The target is a Toprim domain-containing protein from a Thermoproteota archaeon, and the binder is a nanobody, numbered sequentially along its chain.

Target sequence: MTRPQLDVEGIRRWAKTLSEESLRGGTLIVVEGRRDIQALVKLGVRARFITVVELAREMRVGGSPAVCGKRYVILTDFDSEGRRIRERLESELGKLGATIVRWPVTGYLRLGLPARVEECSSLEV

Starting nanobody: DVQLQASGGGSVQAGGSLRLSCVASQNISDDIPVGWYRQVPGSQRERVALIFLGDTDYAGSVEGRFTISRDNAKNSIYLQMNNLKPEDSAVYYCRALYTEYYWGQGTQVTVSS

The site is mostly helical. The target offers a hydrophobic patch (Val52, Val53, Ala56, Ile85, Leu89), acidic residues (Glu32, Asp77, Glu81) and arginines including Arg34, Arg60, Arg84 and Arg88. Every structure and outcome here is a computational prediction about the interface, not a measurement. Each step alters the incumbent, the best nanobody so far.

Does predicted binding get worse or better with F52A?

Result: Much worse. In CDR2, the binder's Phe52 lies against the target's Val52, Ala56, Ile85, Arg88 and Leu89. Alanine yields no reliable pose, probably because a methyl group cannot fill the space of that ring. The starting design remains the incumbent.

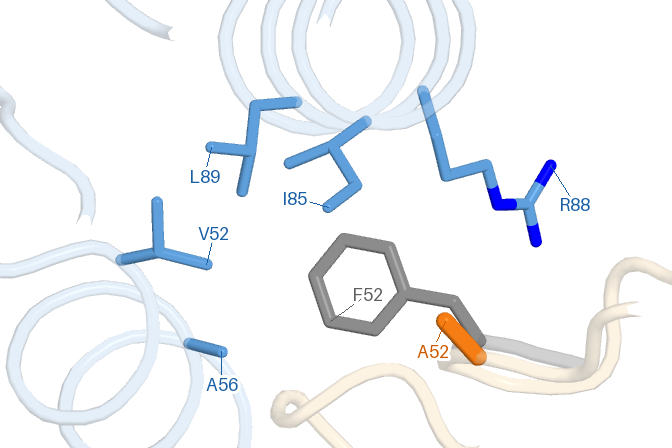
F52A laid onto the earlier pose near target Val52, Ile85 and Leu89, with the old side chain gray, the new orange and target residues blue. Dashes in these pictures mark polar contacts in a single prediction; a bond that most other predictions lack is treated as absent in the text.

Is predicted binding lost with T99D and Y101K together?

Result: No, it rises sharply. In CDR3, Thr99 only grazes the target, whereas Asp99 forms a salt bridge and a backbone hydrogen bond with target Arg34. The binder's Lys101 trades tyrosine's hydrogen bond to target Glu32 and packing on Glu81 for salt bridges to Glu32 and Asp77. Matching charges plausibly explain the gain, though neither swap can claim it alone. Both enter the incumbent.

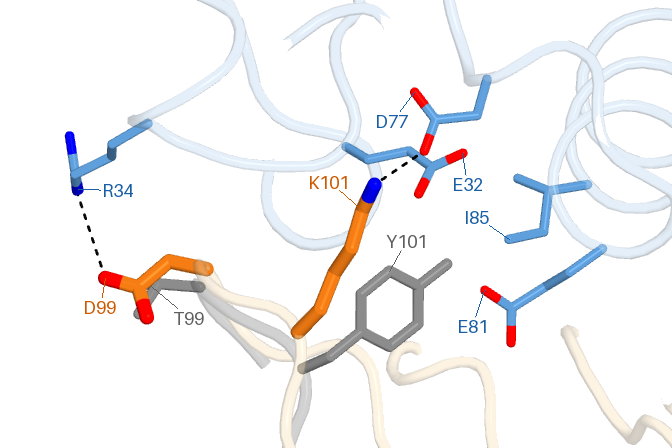
T99D and Y101K with target Glu32, Arg34, Asp77 and Glu81.

What's the computed verdict on F52S with D55I?

Result: Unfavorable, with far weaker binding and no dependable pose. Serine puts a small polar group against the hydrophobic patch, while isoleucine removes the charge that pairs CDR2's Asp55 with target Arg84. Either could hurt, and the pair is dropped.

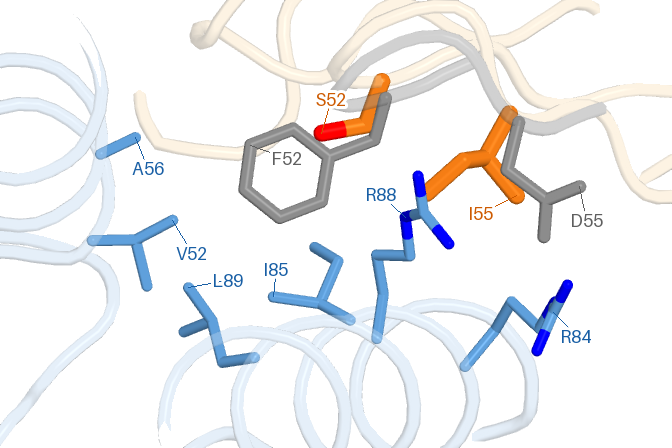
F52S and D55I laid onto the earlier pose near target Arg84, Ile85 and Arg88.

How would you characterize the modelled effect of L53A?

Result: Binding suffers badly. The binder's Leu53, in CDR2, rests against target Ala56 and Arg88. Alanine keeps the backbone hydrogen bond to Arg88 but loses that packing, suggesting that the side chain matters in its own right. The binder's Asp55 also loses its salt bridge to target Arg84. Leucine stays.

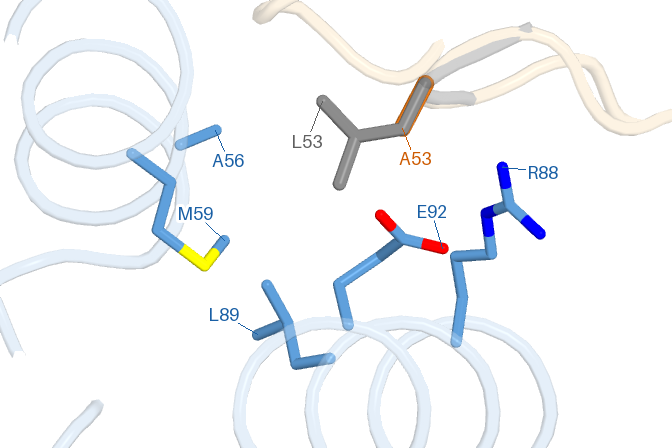
L53A with target Ala56, Arg88 and Leu89.

Is I32L enhancing, neutral or detrimental to predicted affinity?

Result: Detrimental. Ile32 in CDR1 sits against target Val53, which leucine only brushes, and the binder's Pro33 loses contact with target Val52. The two side chains are equal in size, so the position of the branch probably matters. The incumbent stands.

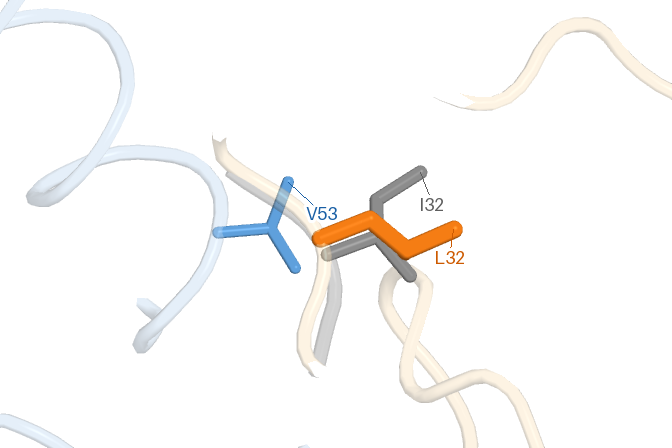
I32L with target Val53.

What does R95I mean for computed binding?

Result: Reduced binding. Arg95 in CDR3 packs against target Glu81 and forms a salt bridge with it, while isoleucine makes no lasting contact. The binder's Lys101 switches its salt bridge from target Glu32 to Glu81, which apparently fails to compensate. Arginine is kept.

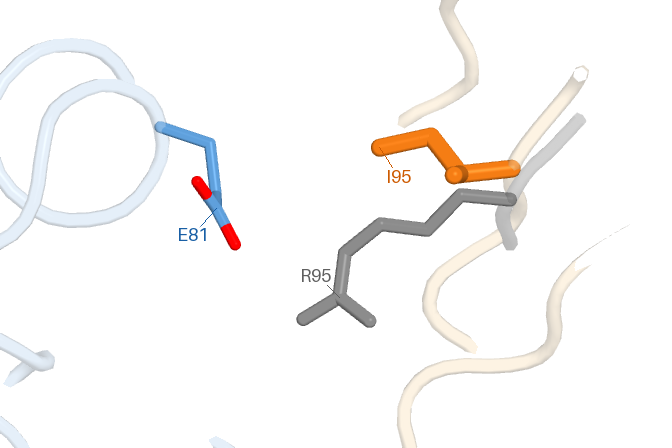
R95I with target Glu81.

Should we expect worse or better binding with F52T?

Result: Far worse, most likely. Threonine is larger than alanine, but it is still short and partly polar, and presumably cannot span the target from Val52 to Leu89 as the ring does. No convincing pose emerges, and the swap is discarded.

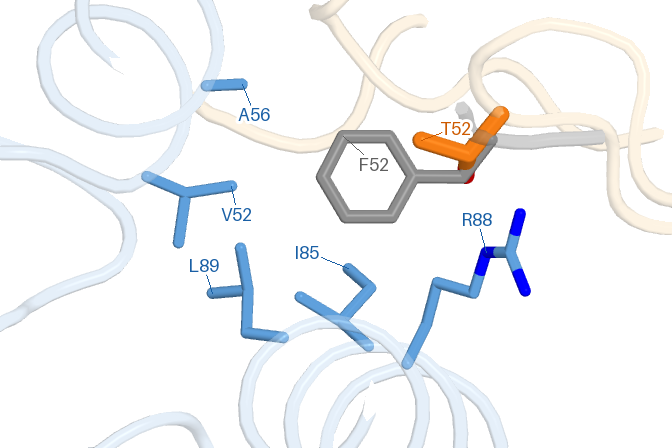
F52T laid onto the earlier pose near target Val52, Ile85 and Leu89.

Is modelled binding lost with Y98W?

Result: Yes, it declines. Tyrosine and tryptophan alike merely skim target Glu32 and Val53 from this CDR3 position. The bigger ring gains nothing, but the contacts do not explain the decline. The incumbent keeps Tyr98.

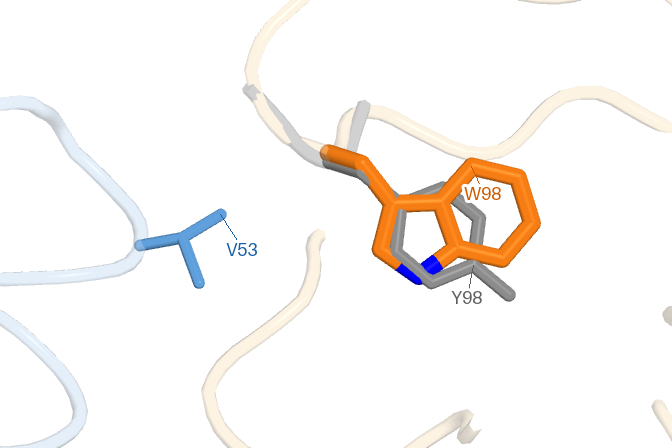
Y98W with target Val53.

What's the predicted verdict on D31T with L53V?

Result: Unfavorable, with much weaker binding. In CDR1, Thr31 preserves aspartate's packing against target Ala56, Arg57 and Arg60, but cannot keep the salt bridge to Arg60. The binder's Val53, like alanine before it, holds the backbone hydrogen bond to target Arg88 while losing leucine's packing. Both losses may contribute, and neither swap is kept.

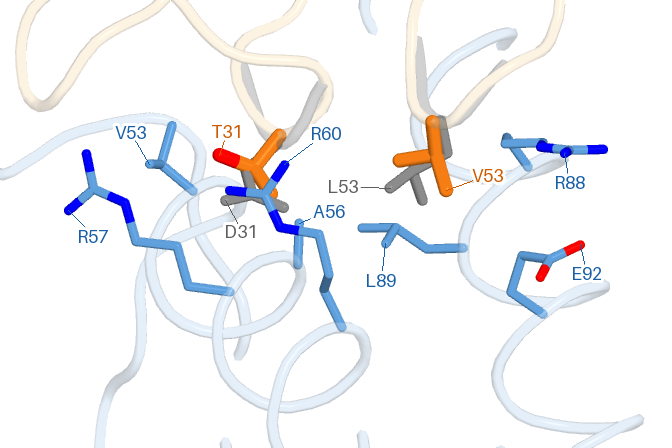
D31T and L53V with target Ala56, Arg57, Arg60 and Arg88.

How would you describe the computed effect of F52W with D57H?

Result: Binding suffers greatly. The binder's Trp52 reaches the same target residues as phenylalanine and adds a backbone hydrogen bond to Arg88. In CDR2, His57 still lies against target Arg84 but lacks aspartate's salt bridge, and the binder's Asp55 shifts its own from Arg84 to Arg88. Leaving Arg84 without these partners may be costly, or the larger ring may fit poorly; this step cannot separate the two. The incumbent is unchanged.

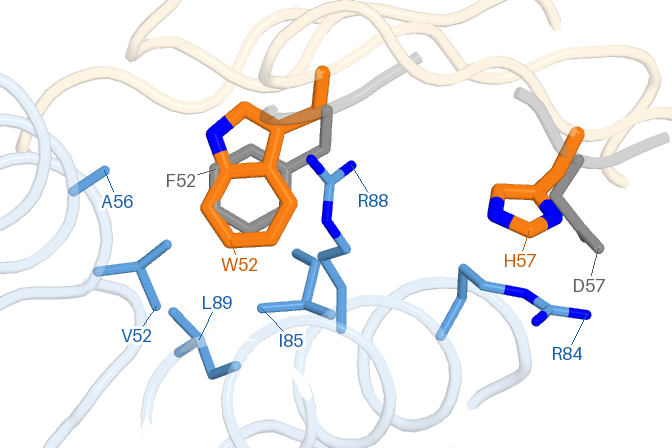
F52W and D57H with target Val52, Arg84, Ile85 and Arg88.

Would you class S29N as enhancing, neutral or detrimental to predicted affinity?

Result: Enhancing. Ser29 in CDR1 has no consistent contact, while the longer asparagine just reaches target Arg60. Elsewhere, the binder's Glu100 now packs against target Arg35. These modest additions may account for the gain, and Asn29 joins the incumbent.

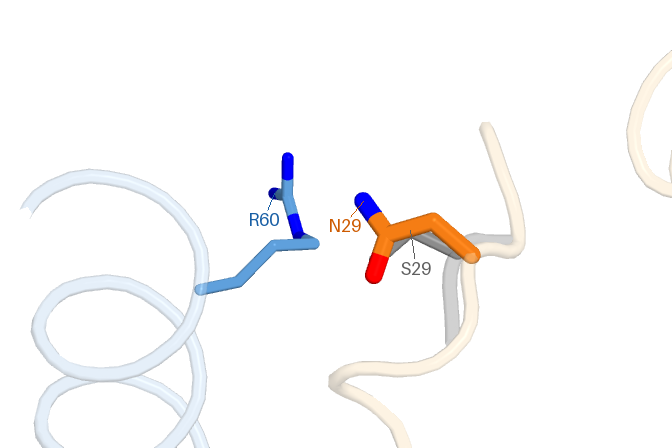
S29N with target Arg60.

What is the expected consequence of F52L?

Result: Sharply reduced binding. Leucine is hydrophobic, yet it too gives no trustworthy pose in place of the ring. The patch around target Val52, Ile85 and Leu89 seems to need phenylalanine's breadth and flat shape as well as its greasiness. Phe52 stays.

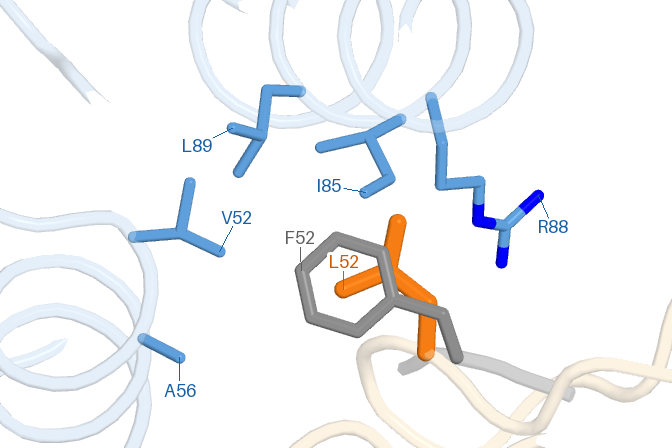
F52L laid onto the earlier pose near target Val52, Ile85 and Leu89.

Does computed binding get worse or better with V34A?

Result: Better. Neither valine nor alanine makes steady contact with the target from this CDR1 position, but the binder's framework Tyr37 regains a hydrogen bond to target Glu81. The effect is probably indirect, perhaps because a smaller side chain lets its neighbors settle differently. Ala34 is carried forward.

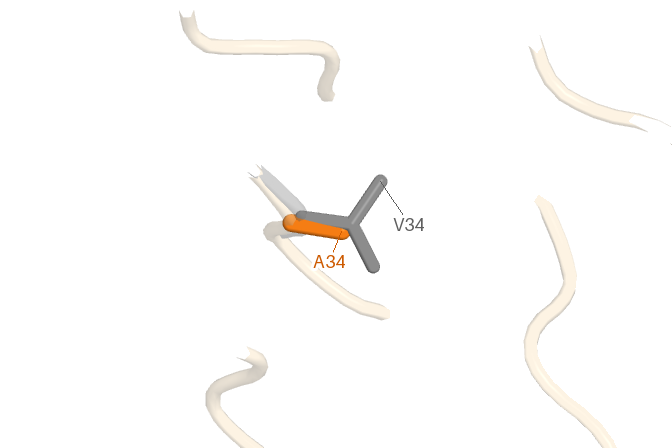
V34A, with no target residue close enough to be drawn.

Is predicted binding lost with N29S and D99T?

Result: Yes, it falls steeply. Both swaps restore starting residues. The binder's Ser29 gives up the light touch on target Arg60, and Thr99 forfeits both the salt bridge and the backbone hydrogen bond to target Arg34. The latter looks the greater loss, though it is not tested alone. The incumbent holds.

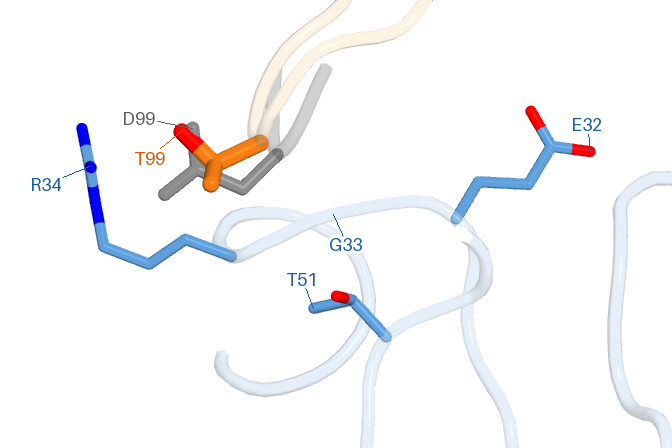
D99T with target Glu32, Gly33 and Arg34.

What's the modelled verdict on D99N with K101S?

Result: Unfavorable, with far weaker binding. The binder's Asn99 hydrogen bonds to target Thr51 instead of engaging Arg34, and Ser101 loses lysine's salt bridges to target Glu32 and Asp77. Neutral polar groups appear to be poor substitutes for this pair of charges, so both swaps are dropped.

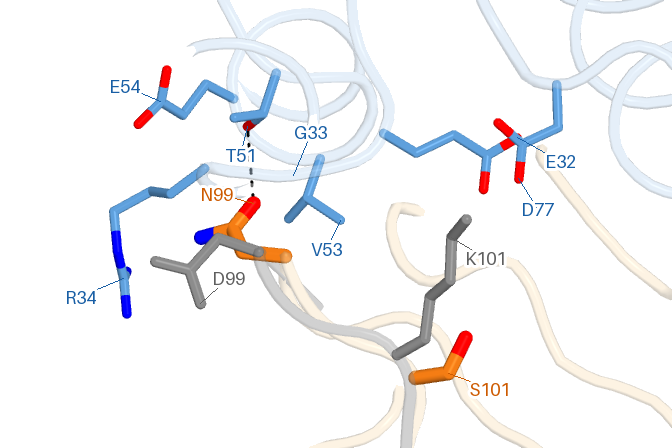
D99N and K101S with target Glu32, Arg34, Thr51 and Asp77.

How would you characterize the predicted effect of L53I with G54D?

Result: Binding suffers. The binder's Ile53 retains leucine's packing and backbone hydrogen bond with target Arg88, and also reaches Glu92. Next door, Gly54 grazes that arginine, whereas Asp54 finds no steady partner. The contacts do not readily explain the loss, though the loop may need glycine's flexibility. Neither swap is adopted.

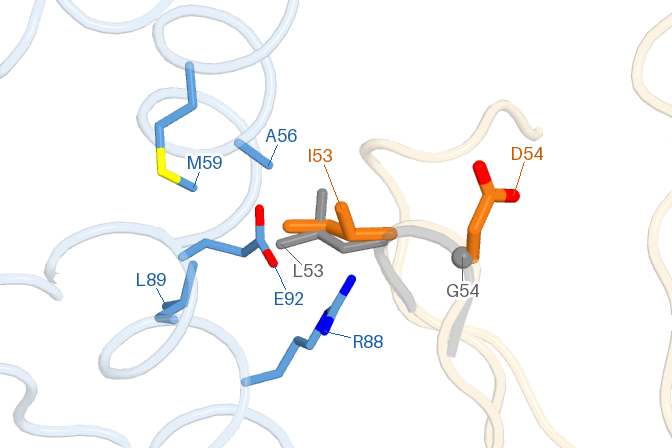
L53I and G54D with target Arg88, Leu89 and Glu92.

The best design overall carries S29N, V34A, T99D and Y101K. It is predicted to bind far better than the start, with a confidently modelled interface.

Final nanobody: DVQLQASGGGSVQAGGSLRLSCVASQNINDDIPAGWYRQVPGSQRERVALIFLGDTDYAGSVEGRFTISRDNAKNSIYLQMNNLKPEDSAVYYCRALYDEKYWGQGTQVTVSS

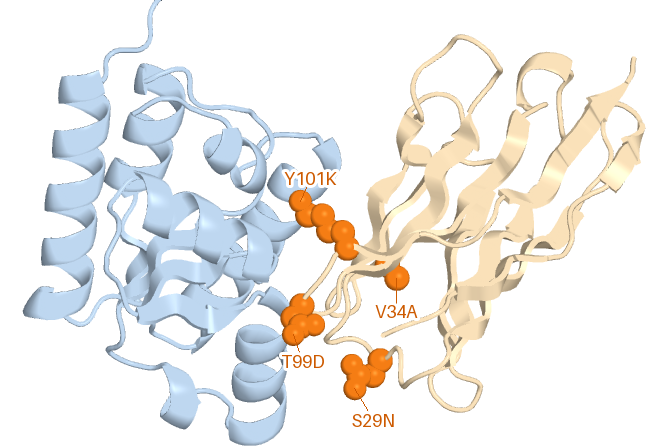
The final complex, target pale blue and binder pale orange, with side chains that differ from the start as orange spheres.

So what does this target want? The predictions favor a closely fitted hydrophobic center: binder Phe52 across the target's Val52, Ala56, Ile85 and Leu89, with binder Leu53 against target Arg88 and binder Ile32 against target Val53.

Around that center, they favor complementary charges. The binder's Arg95 meets target Glu81, and its Lys101 meets Glu32 and Asp77. Its Asp31, Asp57 and Asp99 pair with target Arg60, Arg84 and Arg34 respectively, although the evidence for these aspartates and the lysine comes from paired swaps. Asparagine at binder position 29 and alanine at 34 also help, with little or no direct contact.

The predictions argue against shrinking the binder's Phe52 or Leu53, neutralizing its salt bridges, or assuming that similar residues are interchangeable, as with leucine at 32 or tryptophan at 98.